User: The target is the Inhibitor I9 domain of subtilisin-like protease 9 from Arthroderma otae.

Target sequence: SYIVVMKGAVTEAEFKDHQVWASRIHRRSKRDGAADGLDGLKTTFDFQGFKAYCGTFDKESIERITRSSDVDYVEADRVVKM

Starting nanobody, numbered sequentially like the target: QVQLQESGGGLVQAGGSLRLSCTTSGLTFRTFVVSWFRQAPGEEREFVGAIPGPRGNTDYADSVKGRFTISRDNAKNTFYLQMNSLKTEDTAVYYCAAGRIFGRRRAEEMAYWGQGTQVTVSS

Computed backbone of the complex, before any changes:
Amino acid sequence: SYIVVMKGAVTEAEFKDHQVWASRIHRRSKRDGAADGLDGLKTTFDFQGFKAYCGTFDKESIERITRSSDVDYVEADRVVKM
Amino acid sequence: QVQLQESGGGLVQAGGSLRLSCTTSGLTFRTFVVSWFRQAPGEEREFVGAIPGPRGNTDYADSVKGRFTISRDNAKNTFYLQMNSLKTEDTAVYYCAAGRIFGRRRAEEMAYWGQGTQVTVSS
């Protein structure tokens, strides 16, 4: 599970286009059998200039997402108990 | 280990101001929210406000909007709740909590809690 955080300059329209693109990456990976049991993009957050989403993606898919010019960073989506 | 500790509570007259602090340690991931909740006797914890860790604007409950302000001091790993124009109905134990940004308003989505600090507003 991952959190994907968008760059600050990304607009609402660009964020929606990215979501569509990320969902298509997941669907392709699922058809290829690499993402069985994973849901892809699940929840979005868009509040006053901070845009992010979470989802379950296979390694190859999240690596492609991380390389998007619209993405600021990607982080594992878990509550960390040290 | 993640630890949060509130301080700054006390007794204040209605119309007064008070600043609470939430000192954090052990938060190693970037994408978190710090949220403030409050609890009056016999009631459930009520969302007060939240500030995302990485960036973005603060979020407030309608009951405190315009009176309370949340801020942060990254050098001290500390988050503040500035409470102005206090009312007797603001009397409660105040908690800071940390969790996922996607559940910032919901106490059940918080992973880590402070022990709370009492705020009492007298008339």

Reply: Every structure and binding effect here is computed, not measured.

User: What does Arg104→Phe do in the binder's CDR3?

Reply: It gives a large predicted gain and becomes the reference. Arg104 lies against target Phe45, while the new ring reaches both Phe45 and Phe47. An uncharged aromatic side chain probably suits this hydrophobic surface better, despite lost hydrogen bonds from binder Thr31 and Arg55.

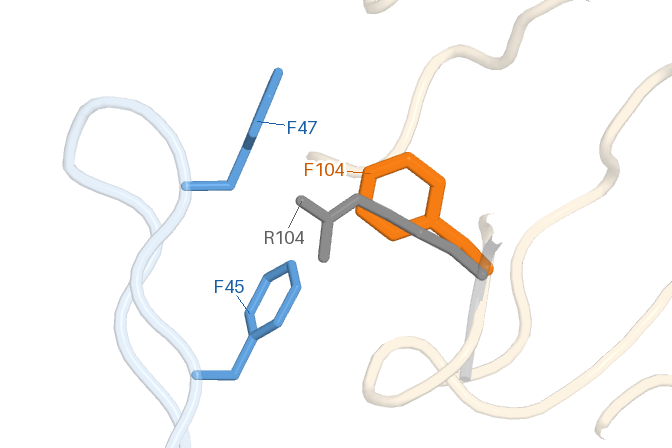
Arg104→Phe beside target Phe45 and Phe47, with the old side chain gray, the new one orange and target residues blue. Each close-up shows one of several predicted models, with close polar atoms joined by dashes; the text goes by what most predictions agree on, which may be fewer bonds.

User: What about Thr58→Ile + Arg105→Leu?

Reply: The pair underperforms badly in silico and is dropped. In CDR2, Thr58 grazes target Phe47 and Gln48, and in CDR3, Arg105 grazes Phe47. Neither replacement keeps a steady contact, and binder Asp59 also leaves Phe47. These small changes hardly explain so large a loss.

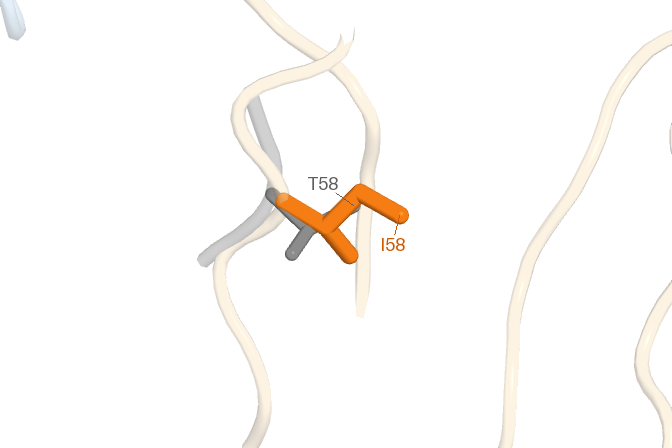
Thr58→Ile, with no target residue close enough to be drawn.

User: How does Phe29→Tyr + Pro52→Met fare?

Reply: It outperforms the reference in silico, and both swaps are kept. In CDR1, residue 29 shifts from target Arg78 to Val79. In CDR2, Pro52 touches only target Phe47, whereas the longer, flexible methionine spans Phe45, Phe47 and Phe50. Binder Thr31 and Arg55 also recover their hydrogen bonds, and Arg55 forms a salt bridge with target Asp72. Fuller coverage of the rings may help, but neither swap can be credited alone.

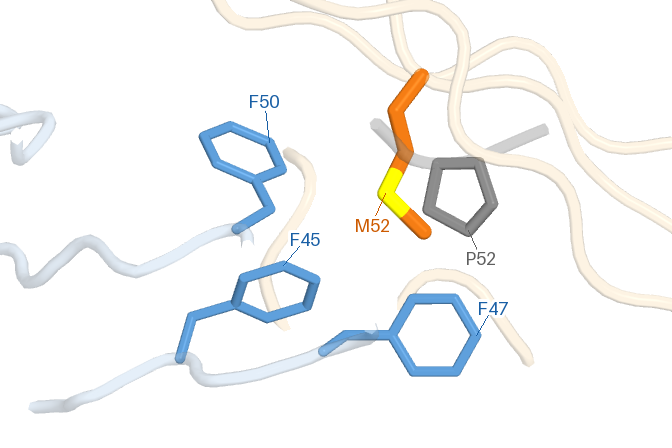
Pro52→Met with target Phe45, Phe47 and Phe50.

User: And Asn57→Ile, in CDR2?

Reply: That is a predicted loss, so asparagine stays. Isoleucine trades a hydrogen bond to target Gln48 for packing against Phe47, Gln48 and Phe50. Binder Thr31 and Arg55 each lose a hydrogen bond as well, so the cost may lie beyond position 57 itself.

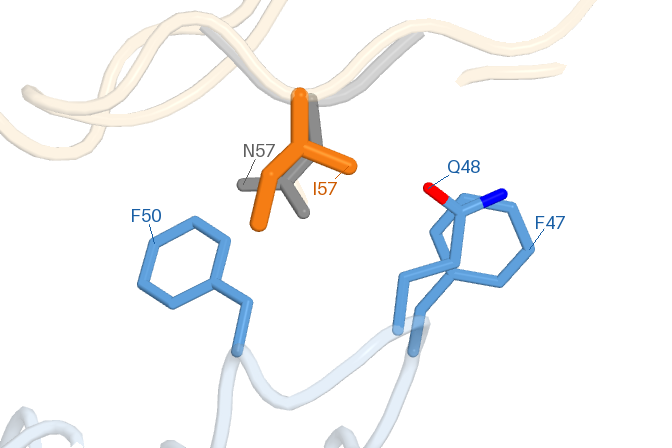
Asn57→Ile with target Phe47, Gln48 and Phe50.

User: What happens with Ile101→Glu in CDR3?

Reply: It is predicted to be strongly deleterious and is set aside. Ile101 rests on target Phe45 and Phe50, but the glutamate design has no reliable modelled placement. Burying a charge against those rings would plausibly be costly.

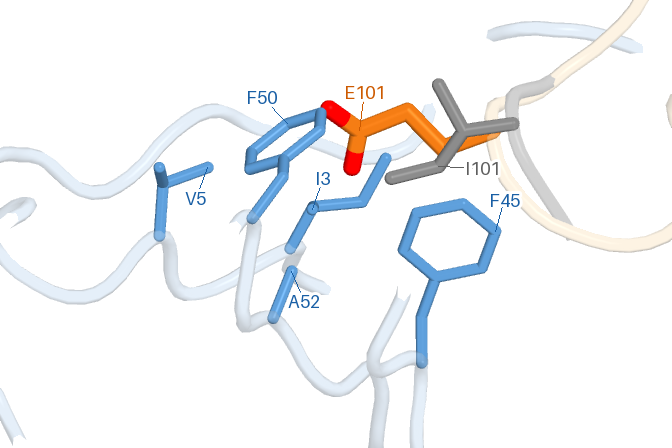
Ile101→Glu laid onto the earlier design's pose, near target Ile3, Val5, Phe45, Phe50 and Ala52.

User: And Ile101→Trp?

Reply: This brings a large predicted loss too, so Ile101 remains. Again the binding pose is uncertain, leaving no new contacts to interpret. Tryptophan is hydrophobic, but may be too bulky for the space beside target Phe45 and Phe50.

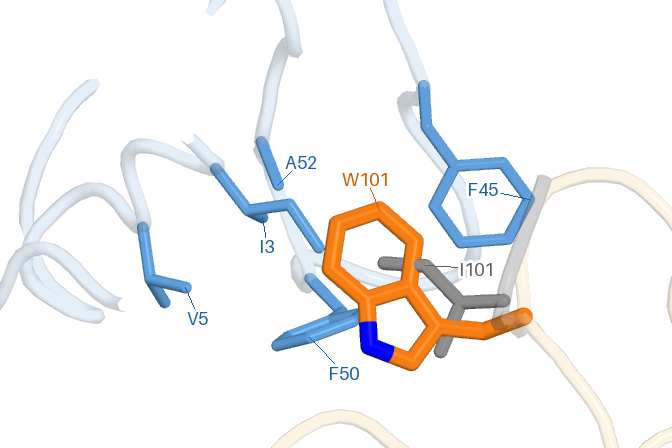
Ile101→Trp near target Ile3, Val5, Phe45, Phe50 and Ala52.

User: What does Thr31→Met do in CDR1?

Reply: It underperforms by a wide margin in silico and is not kept. Thr31 touches target Ile3, and its hydroxyl hydrogen-bonds to Tyr73 and Glu75. Methionine keeps the backbone bond to Glu75 and spreads over Ile3, Val5, Phe50, Tyr73 and Glu75, while binder Met52 comes off Phe50. The extra packing apparently cannot replace a small side chain that satisfies polar partners.

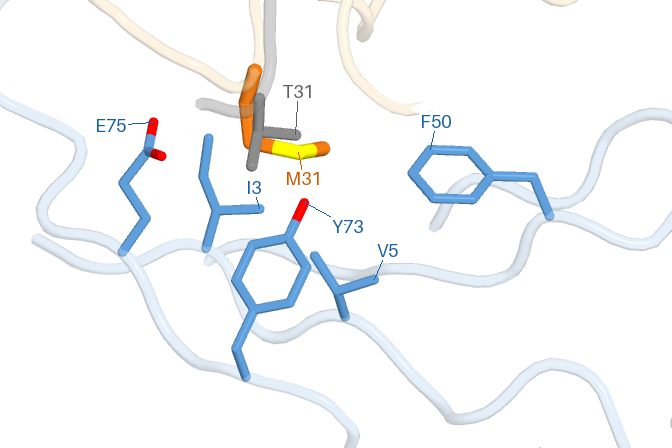
Thr31→Met with target Ile3, Val5, Phe50, Tyr73 and Glu75.

User: How about Tyr29→Ile + Thr31→Trp?

Reply: The result is a large predicted loss, and the reference stands. Residue 29 moves from target Val79 to Glu75. Trp31 lies against target Ile3, Glu75, Asp77 and Val79 but makes none of threonine's hydrogen bonds, even the backbone one. Binder Arg55 also loses target Met6 and Asp72. Bulk at 31 may disturb the fit, though the two swaps are not separated.

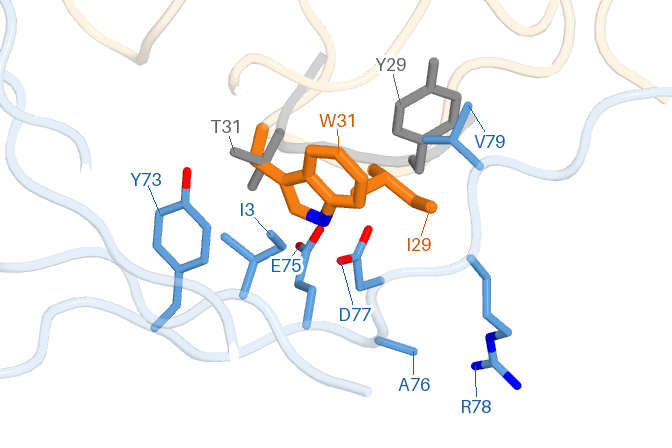
Tyr29→Ile + Thr31→Trp near target Ile3, Tyr73, Glu75, Asp77 and Val79.

User: What comes of Asn57→Ile + Phe102→Tyr?

Reply: Together they are predicted to be strongly deleterious, and both are discarded. Ile57 again gives up the hydrogen bond to target Gln48. In CDR3, Phe102 nestles among target Ile3, Thr43, Thr44, Phe45, Tyr53 and Cys54. Tyrosine gains a hydrogen bond to the Cys54 backbone but loses Ile3, Thr44 and Tyr53. Since Asn57→Ile alone costs less, the added hydroxyl probably fits poorly here.

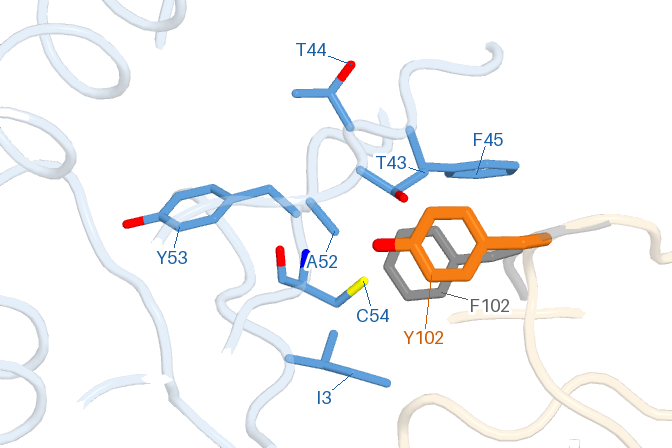
Phe102→Tyr among target Ile3, Thr43, Thr44, Phe45, Tyr53 and Cys54.

User: And Tyr29→Phe + Thr31→Ser?

Reply: This is predicted to be neutral, so the reference is unchanged. Phe29 keeps target Val79 and adds Ile3 and Glu75. Ser31 reproduces threonine's contact with Ile3 and its hydrogen bonds to Tyr73 and Glu75. That fits the idea that a small hydroxyl-bearing residue is what matters at 31.

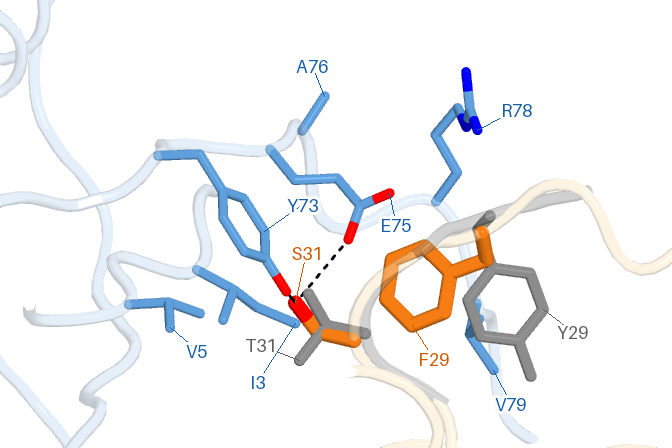
Tyr29→Phe + Thr31→Ser near target Ile3, Tyr73, Glu75 and Val79.

User: What does Gly53→Trp do in CDR2?

Reply: It is predicted to be beneficial and joins the reference. Glycine has no steady target contact, and tryptophan only brushes target Phe50. Nearby, binder Pro54 now rests on target Tyr73 and binder Arg55 on Phe50, while binder Tyr29 reaches target Arg78 and Thr31 slips off target Ile3. The effect may be indirect, perhaps because replacing a flexible glycine steadies the loop.

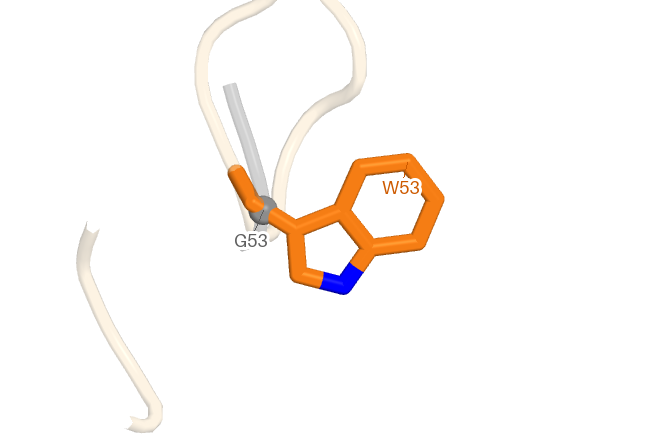
Gly53→Trp, with no target residue near enough to be drawn.

User: What about Arg55→Glu, in the same loop?

Reply: It causes a large predicted loss, so arginine stays. Arg55 lies on target Phe50, hydrogen-bonds to the Met6 backbone and pairs with Asp72. Glutamate retains only the Phe50 contact. Losing those polar links is the likely cost, perhaps compounded by repulsion from Asp72.

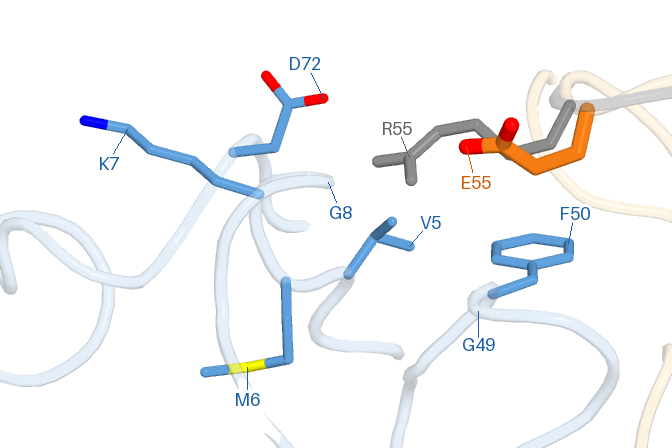
Arg55→Glu near target Met6, Phe50 and Asp72.

User: How does Asn57→Ile fare with Trp53 present?

Reply: Here it is predicted to be neutral and is not adopted. Both side chains touch target Phe47 and Phe50. Asparagine's hydrogen bonds to Gln48 disappear, but the backbone of binder Thr58 picks one up, and binder Thr31 and Arg55 keep theirs this time. The effect of this swap seems to depend on its surroundings.

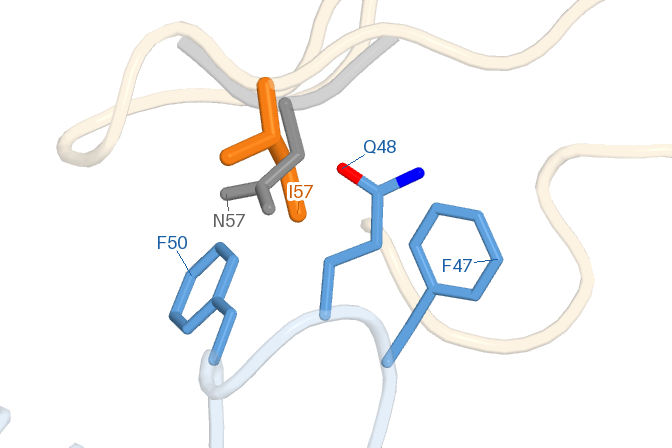
Asn57→Ile beside target Phe47, Gln48 and Phe50.

User: And Thr31→Ser + Arg55→Asn?

Reply: That design falls far short of the reference in silico and is dropped. Ser31 preserves the hydrogen bonds to target Tyr73 and Glu75 and touches Ile3. The short, neutral Asn55 loses target Met6 and Asp72, merely skimming Gln48 and Phe50. Serine is tolerated in an earlier pair, so losing arginine is the likelier cause, though this design does not isolate it.

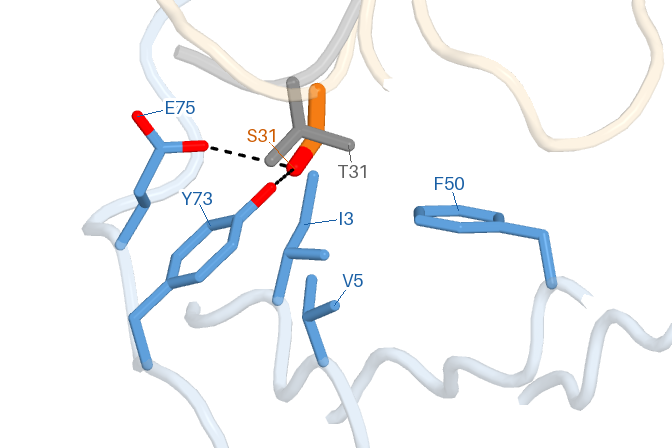
Thr31→Ser near target Ile3, Tyr73 and Glu75.

User: What does Tyr29→His + Thr31→Val do?

Reply: It underperforms in silico, and neither swap is kept. Tyr29 lies against target Arg78 and Val79, whereas histidine only just reaches Glu75. Valine resembles threonine in shape but has no hydroxyl, so it packs against target Val5 and Tyr73 with only the backbone bond to Glu75 remaining. Either change could account for the loss.

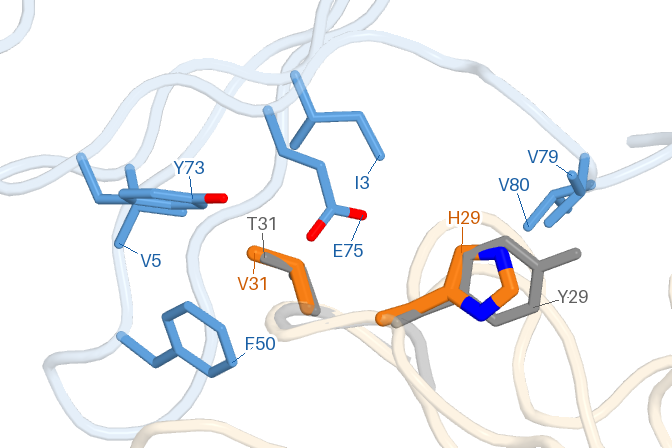
Tyr29→His + Thr31→Val near target Val5, Tyr73, Glu75 and Val79.

User: How about Phe102→Leu + Tyr112→Lys, both in CDR3?

Reply: The pair is predicted to be deleterious, leaving the reference as it is. Leu102 keeps target Thr43, Phe45 and Cys54 but loses Ile3, Thr44, Ala52 and Tyr53. Tyr112 lightly touches target Val79 and Val80, while lysine contacts Met82 and hydrogen-bonds to its backbone. Thinner packing at 102 may outweigh that addition.

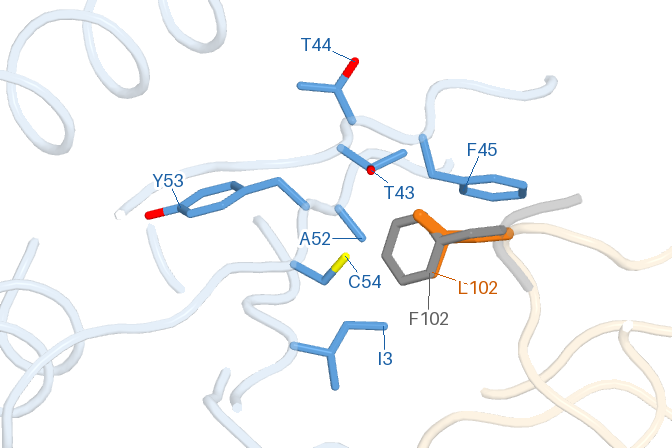
Phe102→Leu among target Ile3, Thr43, Thr44, Phe45, Ala52, Tyr53 and Cys54.

User: And Thr58→Met + Phe102→Val?

Reply: This is a predicted loss, and both are left out. Met58, like threonine, only grazes target Phe47 and Gln48. Val102 keeps just target Thr43 from the site phenylalanine fills. That unfilled space is the more plausible cause, although the swaps come together.

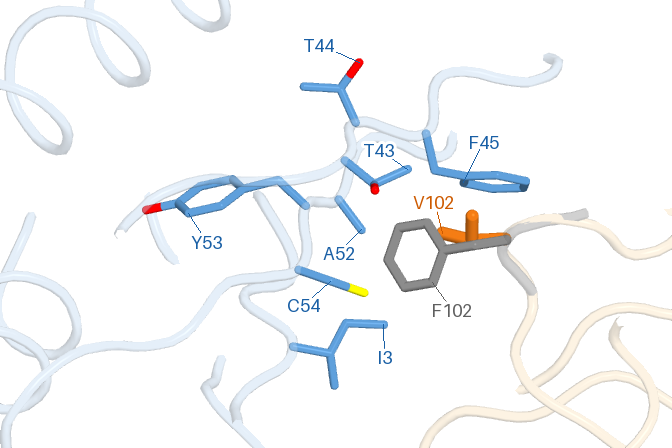
Phe102→Val among target Ile3, Thr43, Thr44, Phe45, Ala52, Tyr53 and Cys54.

User: What does Ile101→Met do?

Reply: It underperforms in silico, so isoleucine stays. Both residues rest on target Phe45 and Phe50, and the contact partners do not explain the difference. Methionine costs less than glutamate or tryptophan, but compact, branched isoleucine may fit more snugly.

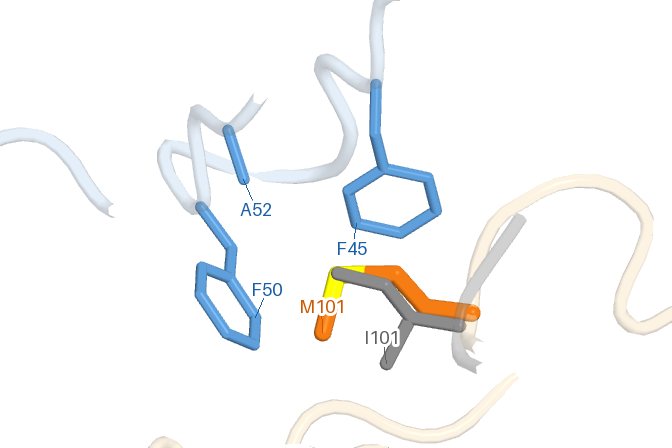
Ile101→Met with target Phe45, Phe50 and Ala52.

User: Which design is best overall, and what does this target want?

Reply: The best carries Phe29→Tyr + Pro52→Met + Gly53→Trp + Arg104→Phe. It far outperforms the start in silico, with a confidently modelled interface.

Final sequence: QVQLQESGGGLVQAGGSLRLSCTTSGLTYRTFVVSWFRQAPGEEREFVGAIMWPRGNTDYADSVKGRFTISRDNAKNTFYLQMNSLKTEDTAVYYCAAGRIFGFRRAEEMAYWGQGTQVTVSS

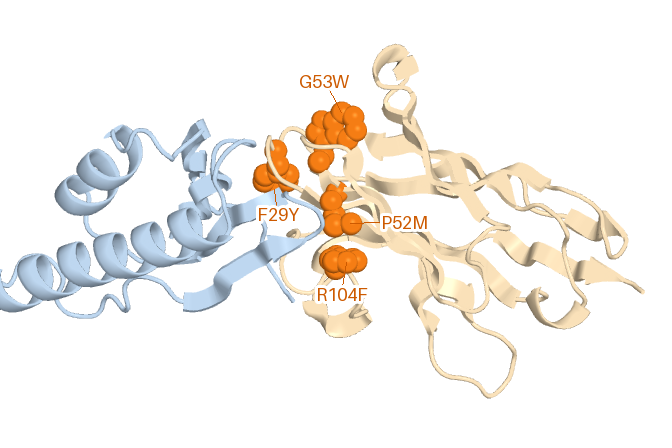
The final complex, with the target pale blue, the binder pale orange and side chains that differ from the start as orange spheres.

The predictions favor covering the target's Phe45, Phe47 and Phe50 with well-fitted hydrophobic side chains: binder Ile101, Phe104 and Met52, the last introduced only alongside Tyr29. Phenylalanine is preferred at 102, between target Ile3 and the strands bearing Thr43 and Cys54. Tryptophan at 53 appears to help indirectly, and either tyrosine or phenylalanine seems acceptable at 29, beside target Val79.

Around that core, they favor specific polar partners: threonine or serine at binder position 31 for target Tyr73 and Glu75, and arginine at 55 for target Asp72 and the Met6 backbone. Isoleucine offers no predicted advantage over asparagine at 57. Binder Arg100 and Glu109 form modelled salt bridges with target Asp77 and Lys81, though no swap probes them.

The predictions argue against charge or bulk at 101, smaller side chains or an added hydroxyl at 102, large hydrophobic residues at 31, and removing the positive charge at 55. Extra packing is not expected to pay when it displaces those polar anchors.